Editing a minibinder against the sulfur carrier protein ThiS

The target, ThiS from Methylophaga: MTSNQQVIELNGESIDATDVSSVADLIEQKNMTGGRFVVVVNDEVVPKSSWAQTSINAGDKVDIMSPISGG

The starting binder, 92 residues long: SIAEVLKEIIETFIEILREMRENNGPEPEEEIMKYIRELLKLVKVIRKESKNKKLQKLADQLIEVVVILFFEDEEGDLETIIEKFEAILKQL

In silico complex, binder last:
């Protein structure tokens, strides 16, 4: 059994991100394309225009925060 | 309290945005990103742990404003962003 490992922390949970090279890849893998949210990688906000150029590496901390209409 | 810290962060951020508007400043700088990160950290705590439903709704509104600033292709409508933060501040 052989695995190519890349594990990241997404919203506080460890996930397998082996096939994820960029924030854009992560968003597509999570089927969140077309949604409205803020992406934070290692405590830095990543604007949508930067998703394709922002690398995801093993050990990265990623937060994806969506607004919820409340009022 | 969390609400008091949030007020301070929002007030400081509004001041920074007003200075950018007055000077036709560039896109958010490192200082702005620092305040956004602190804001989002508090918002995350509020959404996860606060029993105050008013704060919960305000946290959602804050994320919406941040989404507009960084996610949508909005071309420097700082006045609208400032107005949205001011409206949230008045509810605190």
């Amino acid at each position: 059994m052989t695995s190519n490992q890349q594990v990241i922390e997404l919203n506080g949970e460890s996930i397998d991100a082996t096939d994820v090279s960029s924030v854009a890849d992560l968003i597509e893998q999570k089927n969140m394309t077309g949604g409205r949210f803020v992406v934070v990688v290692n405590d830095e906000v990543v604007p949508k225009s930067s998703w394709a150029q922002t690398s995801i590496n093993a050990g990265d901390k990623v937060d994806i925060m969506s607004p919820i209409s409340g009022g | 309290s969390i609400a008091e810290v949030l007020k301070e962060i929002i007030e400081t951020f509004i001041e920074i945005l007003r200075e950018m508007r007055e000077n036709n400043g560039p896109e958010p700088e490192e200082e702005i990103m620092k305040y956004i990160r602190e804001l989002l950290k508090l918002v995350k705590v509020i959404r996860k742990e606060s029993k105050n439903k008013k704060l919960q709704k305000l946290a959602d509104q804050l994320i919406e404003v941040v989404v507009i600033l960084f996610f949508e292709d909005e071309e420097g409508d700082l006045e609208t962003i400032i107005e949205k933060f001011e409206a949230i501040l008045k509810q605190l």

The site on the target includes a hydrophobic strand surface (V38, V40, M65), loops running through G35–F37, D43–P47 and S66–S69, and a short helix at K48–W51. Target R36 and D63 offer charged partners. The binder meets this surface mainly with its second and third helices. All structures and binding outcomes here are computational predictions, not measurements. Each variant is made from the current lead, initially the starting binder, and compared with it.

Variant 1. E64A scores level with the current lead and is not kept. Binder E64, in the third helix, forms a salt bridge with target R36 and rests against target P67. Alanine keeps only the proline contact, while binder E72 gains a hydrogen bond to target S49. The salt bridge appears dispensable, or its loss is offset.

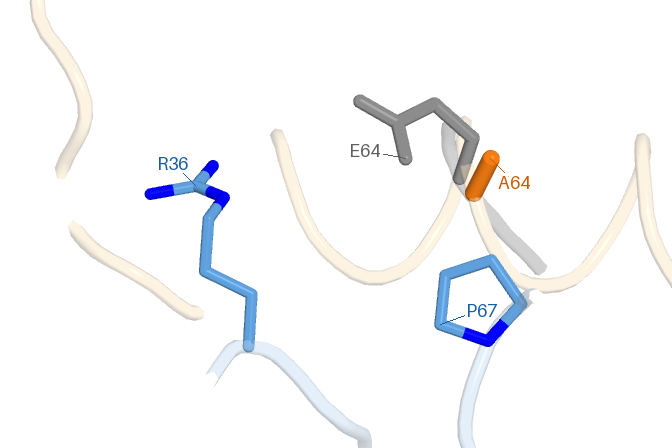
E64A near target R36 and P67, with the old side chain in gray, the new one in orange and target residues in blue. Only one of the repeated predictions is pictured each time, with dashes for its possible hydrogen bonds; the text counts only contacts that most of the models share.

Variant 2. L40Y scores below the current lead and is dropped. Binder L40, in the second helix, lies against target M65. The tyrosine variant cannot be placed reliably on the target, so its contacts are unknown. A large, rigid ring may be hard to fit over this strand.

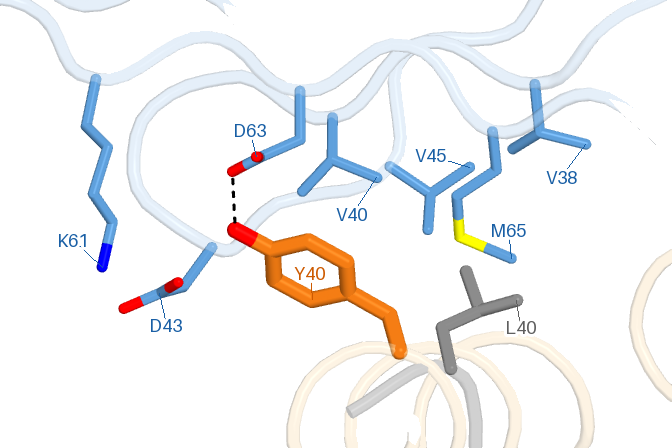
L40Y with target V38, V40, D63 and M65 among the surrounding residues.

Variant 3. R47H, E64Y and F71W together are inferior by the score and are set aside. In the lead, binder R47 hydrogen-bonds to the backbone of target S66, binder E64 pairs with target R36, and binder F71 lies among target G35, R36, F37, K48 and W51. The variant has no dependable modelled position, and the loss cannot be assigned to any one edit.

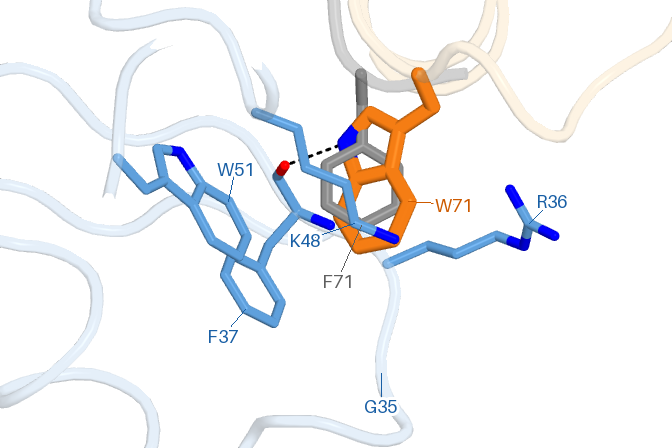
F71W beside target G35, R36, F37, K48 and W51.

Variant 4. K44R, D60G and I63L score about the same as the current lead, which stays. Arginine at binder position 44 keeps the salt bridge to target D63 but leaves target M65. Binder G60 gives up the aspartate's contact with target I68, and binder L63 keeps target M65 and P67 while adding S66. Binder E64 also loses its salt bridge. Preserving charge at 44 and hydrophobicity at 63 may explain why the set is tolerated.

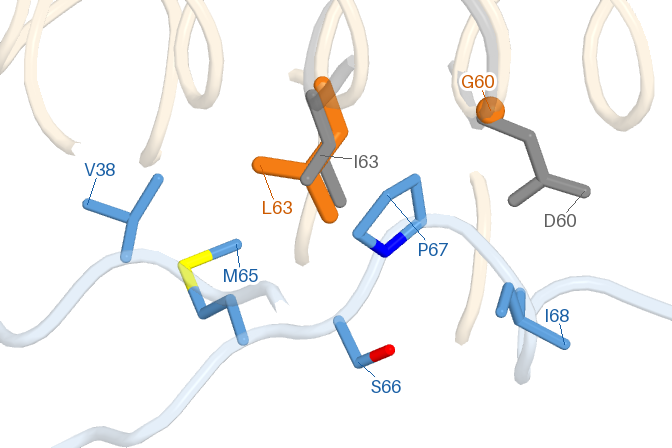
I63L and D60G near target M65, S66, P67 and I68.

Variant 5. I63P scores far below the current lead and is discarded. Binder I63 sits within the third helix, covering target M65 and P67. No trustworthy arrangement emerges with proline, which lacks the backbone NH needed for helical hydrogen bonding and probably distorts the helix at the interface.

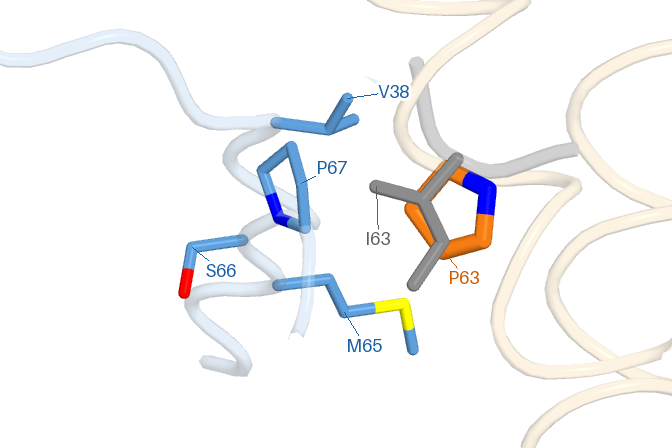
I63P facing target V38, M65, S66 and P67.

Variant 6. L40N, K44V and F70W leave the score essentially unchanged and are not adopted. Binder N40 still touches target M65 and adds a hydrogen bond to target D63, while binder V44 loses both of the lysine's contacts. Binder W70 spreads from target V45 onto V38 and P47. Binder I36 and L39 reach target M65, but binder V66, F71 and E64 lose contacts with target V38, W51 and R36, respectively. Gains and losses seem to cancel.

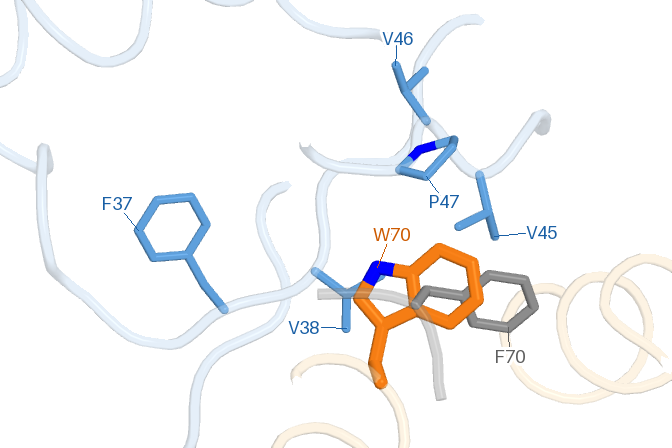
F70W alongside target V38, V45 and P47.

Variant 7. With D60N the score holds steady, and so does the current lead. Binder D60 leans on target I68, whereas asparagine only grazes target P67 and S69. Binder F71 also slips off target F37. The negative charge at position 60 seems to contribute little.

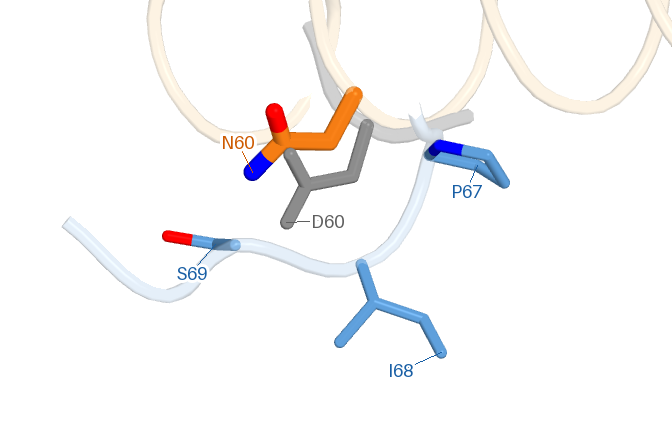
D60N next to target P67, I68 and S69.

Variant 8. F70A scores above the current lead and replaces it. The ring of binder F70, late in the third helix, rests on target V45. Alanine gives that up, but its backbone hydrogen-bonds to the backbone of target K48. Binder E72 gains a hydrogen bond to target S49, and binder D73 replaces E64 as a salt-bridge partner of target R36. A small side chain plausibly lets the helix end settle where these polar bonds can form.

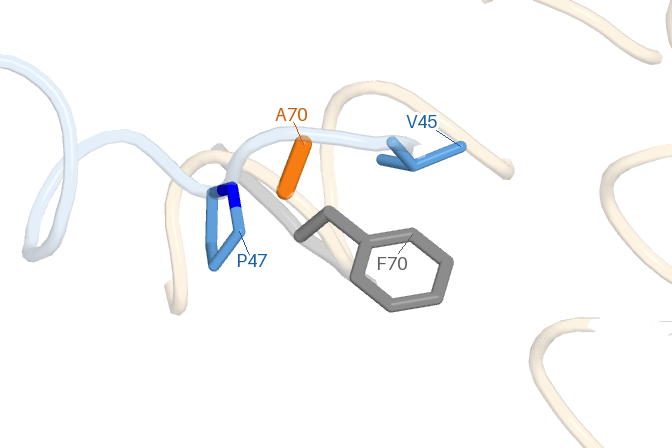
F70A opposite target V45 and P47.

Variant 9. F71Q is superior by the score and joins F70A in the current lead. Binder F71 touches target R36, F37, K48 and W51. Glutamine stays against K48 and hydrogen-bonds to the backbone of target G35 and F37. Binder M33, I36 and V43 also gain contacts with target P47, V45 and M65, respectively. The loop's exposed backbone probably suits an amide better than a phenyl ring, which cannot make such bonds.

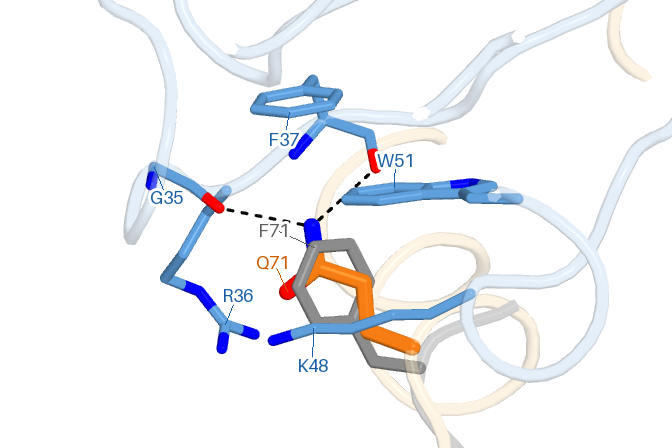
F71Q among target G35, R36, F37, K48 and W51.

Variant 10. V67I scores below the current lead and is not retained. Binder V67, in the third helix, nestles among target R36, F37, V38 and P67. Isoleucine loses V38, as do binder V66 and A70, and binder M33 leaves target P47. A new hydrogen bond from binder Q71 to the backbone of target K48 does not compensate. The extra carbon likely props the helix away from the strand.

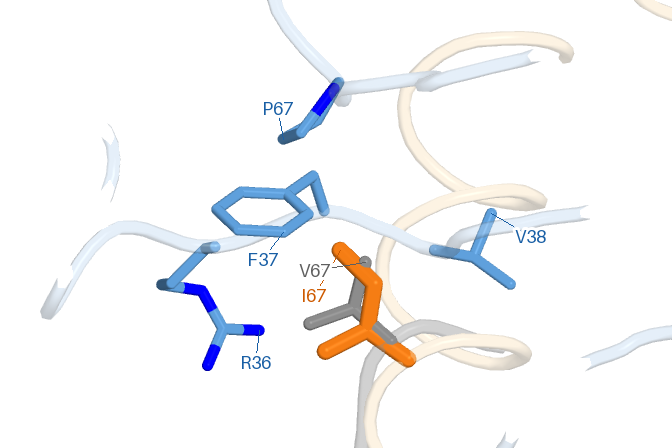
V67I against target R36, F37, V38 and P67.

Variant 11. I68Y, A70V and Q71T are markedly inferior by the score, so the current lead stands. Binder I68 only brushes target R36, and tyrosine finds no lasting partner. Binder V70 loses alanine's contact with target V38 and its backbone bond to target K48. Binder T71 loses the bonds to target G35 and F37, perhaps being too short, and binder V67 leaves target P67. The helix end seems to lose its anchoring, though no edit is isolated.

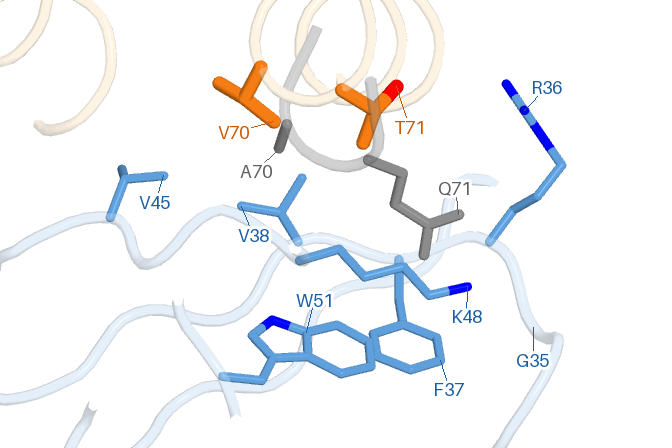
Q71T and A70V near target G35, F37, V38 and K48.

Variant 12. I36L, V43M and R47Q, all in the second helix, score below the current lead and are dropped. Binder L36 and M43 only skim target V45 and M65, where their predecessors sit snugly. Binder Q47 keeps arginine's hydrogen bond to the backbone of target S66, but loses the bond to P67 and the contact with S69. Binder V67 also leaves target P67. Several small losses of fit may add up.

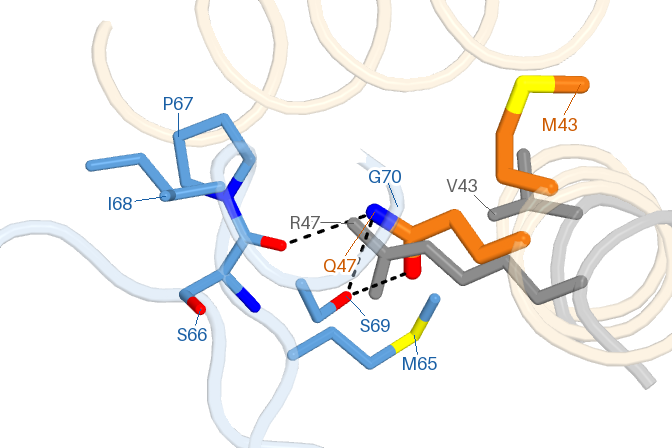
R47Q and V43M beside target M65, S66, P67 and S69.

Variant 13. M33D, I36M and E72I fall far below the current lead in score and are discarded. Binder M33 covers target V45 and P47, whereas aspartate leaves them and brings a negative charge close to target E44. Binder M36 still touches target V45, but binder I72 cannot make glutamate's hydrogen bond to target S49. Binder V43, V67 and A70 also shed hydrophobic contacts. Charge repulsion and the missing bond are both plausible contributors.

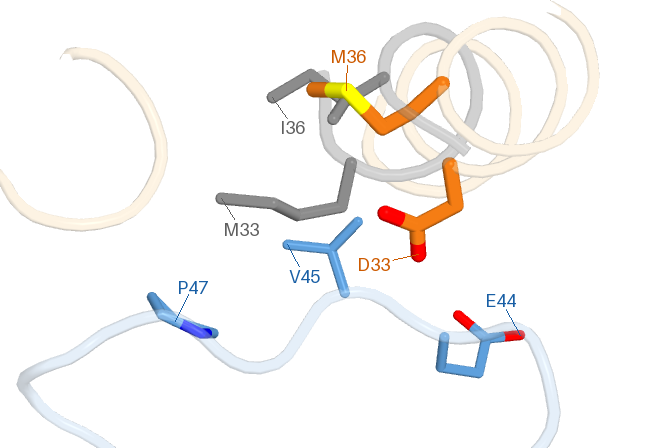
M33D and I36M near target E44, V45 and P47.

Variant 14. E30R, M33Y and K41R score above the current lead, and all three are carried forward. In the second helix, binder R30 hydrogen-bonds to target S50, where glutamate has no stable contact. Binder Y33 covers target V45 and P47 as methionine does, and position 41 stays off the target. Binder Q71 leaves target K48 but bonds to target R36, and binder E72 adds a bond to the backbone of target S49. The added hydrogen bonds may explain the gain, but the credit cannot be divided.

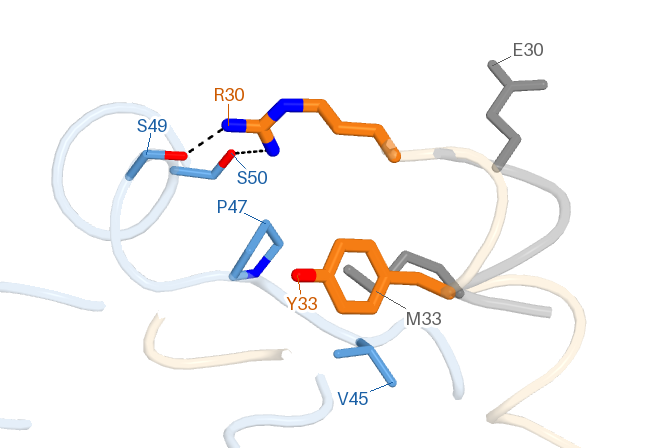
M33Y and E30R with target V45, P47, S49 and S50.

Variant 15. R37H, V43H and D60G are far inferior by the score and are not kept. Binder R37 hydrogen-bonds to the backbone of target D43 and forms a salt bridge with target E44. The shorter, mostly neutral histidine does neither, merely resting on D43. Binder H43 and G60 have little or no target contact, while binder R47 and I63 lose target S66 and M65, respectively. Since D60G is tolerated in variant 4, on an earlier lead, suspicion falls more on the histidines.

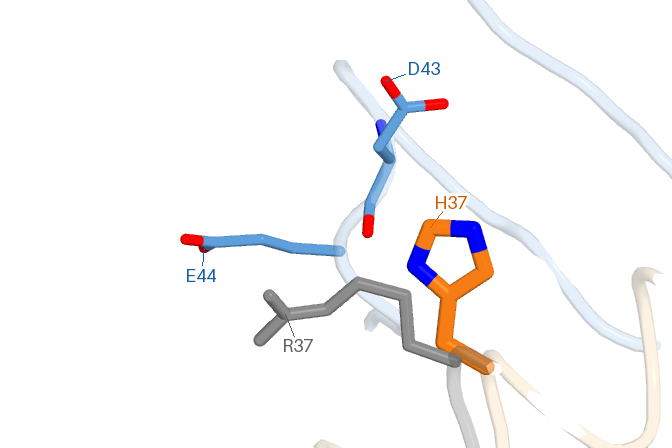
R37H facing target D43 and E44.

Variant 16. R30E, Y33V and D60F score far below the current lead, which remains in place. Binder E30 loses the hydrogen bond to target S50, and binder V33 leaves target V45 and P47, probably for lack of reach. Binder F60 touches target P67 as aspartate does, and binder E72 loses its bond to the backbone of target S49. The losses cluster around one region of the target, but each edit's share is unknown.

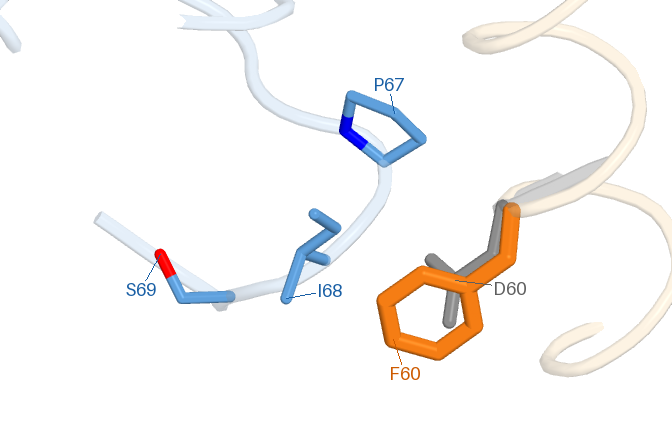
D60F next to target P67, I68 and S69.

Variant 17. R30E, V43T and A70T are also far inferior by the score and are set aside. Binder position 30 again loses target S50, while position 43 still only grazes target M65. Binder T70 keeps the backbone bond to target K48 but shifts from target V38 to V45 and P47. Binder Q71 and D73 lose their polar bonds to target R36, and binder E72 its bond to the backbone of target S49. A branched side chain at 70 may displace the helix end, though the other edits could contribute.

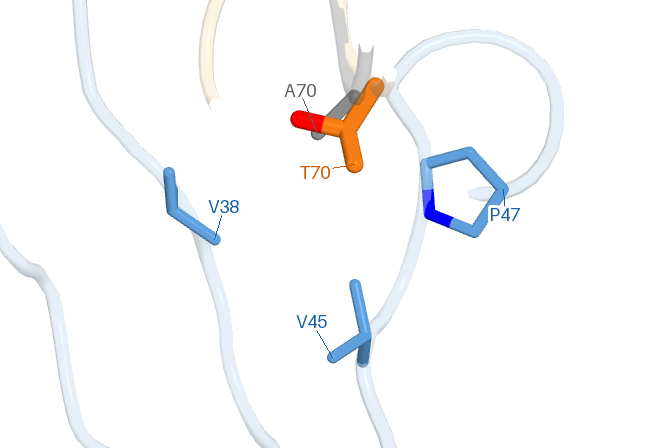
A70T near target V38, V45 and P47.

Variant 18. E11T scores below the current lead and is dropped. Binder position 11 lies in the first helix and has no persistent target contact with either residue, so the contacts do not explain the result. Threonine's lower helix propensity is one possible cause.

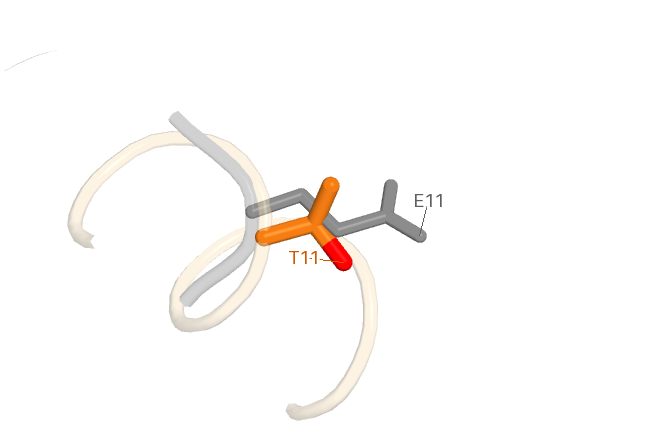
E11T, with no target residue close enough to be drawn.

The best design overall is variant 14, which carries E30R, M33Y, K41R, F70A and F71Q. It scores far above the starting binder, and its interface is predicted with confidence.

Its sequence: SIAEVLKEIIETFIEILREMRENNGPEPEREIYKYIRELLRLVKVIRKESKNKKLQKLADQLIEVVVILAQEDEEGDLETIIEKFEAILKQL

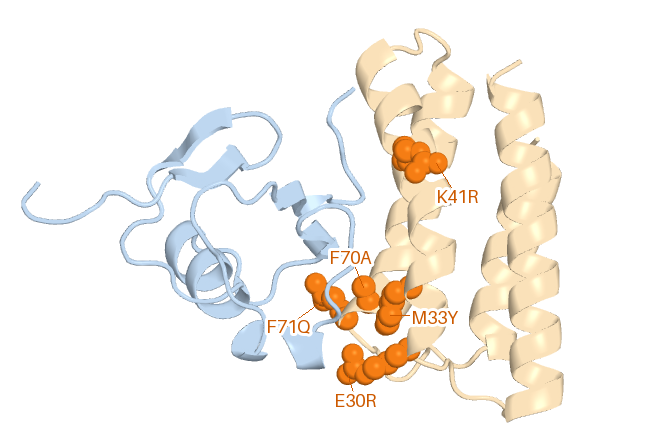
The whole final complex, with the target in pale blue, the binder in pale orange and side chains that differ from the start as orange spheres.

For this target, the predictions favor a closely fitted hydrophobic center. Binder L40, I63, V66 and V67 cover target M65, V38 and P67, and a long hydrophobic or aromatic residue at binder position 33 covers target V45 and P47. At the end of the third helix they favor alanine at 70, whose backbone meets target K48, and glutamine at 71 for the backbone of target G35 and F37. Acidic binder residues at 72 and 73 then engage target S49 and R36.

Along the second helix, the favored design uses long, basic side chains: binder R30 for target S50, R37 for target D43 and E44, K44 for target D63, and R47 for the backbone of target S66 and P67. Evidence for these comes from combined edits and is less certain. The acidic charges at binder positions 60 and 64 appear optional in the starting design.

The predictions argue against proline at binder position 63, tyrosine at 40, isoleucine at 67 and, away from the interface, threonine at 11. More tentatively, they disfavor a short or acidic residue at 33, histidine at 37, and valine or threonine at 70.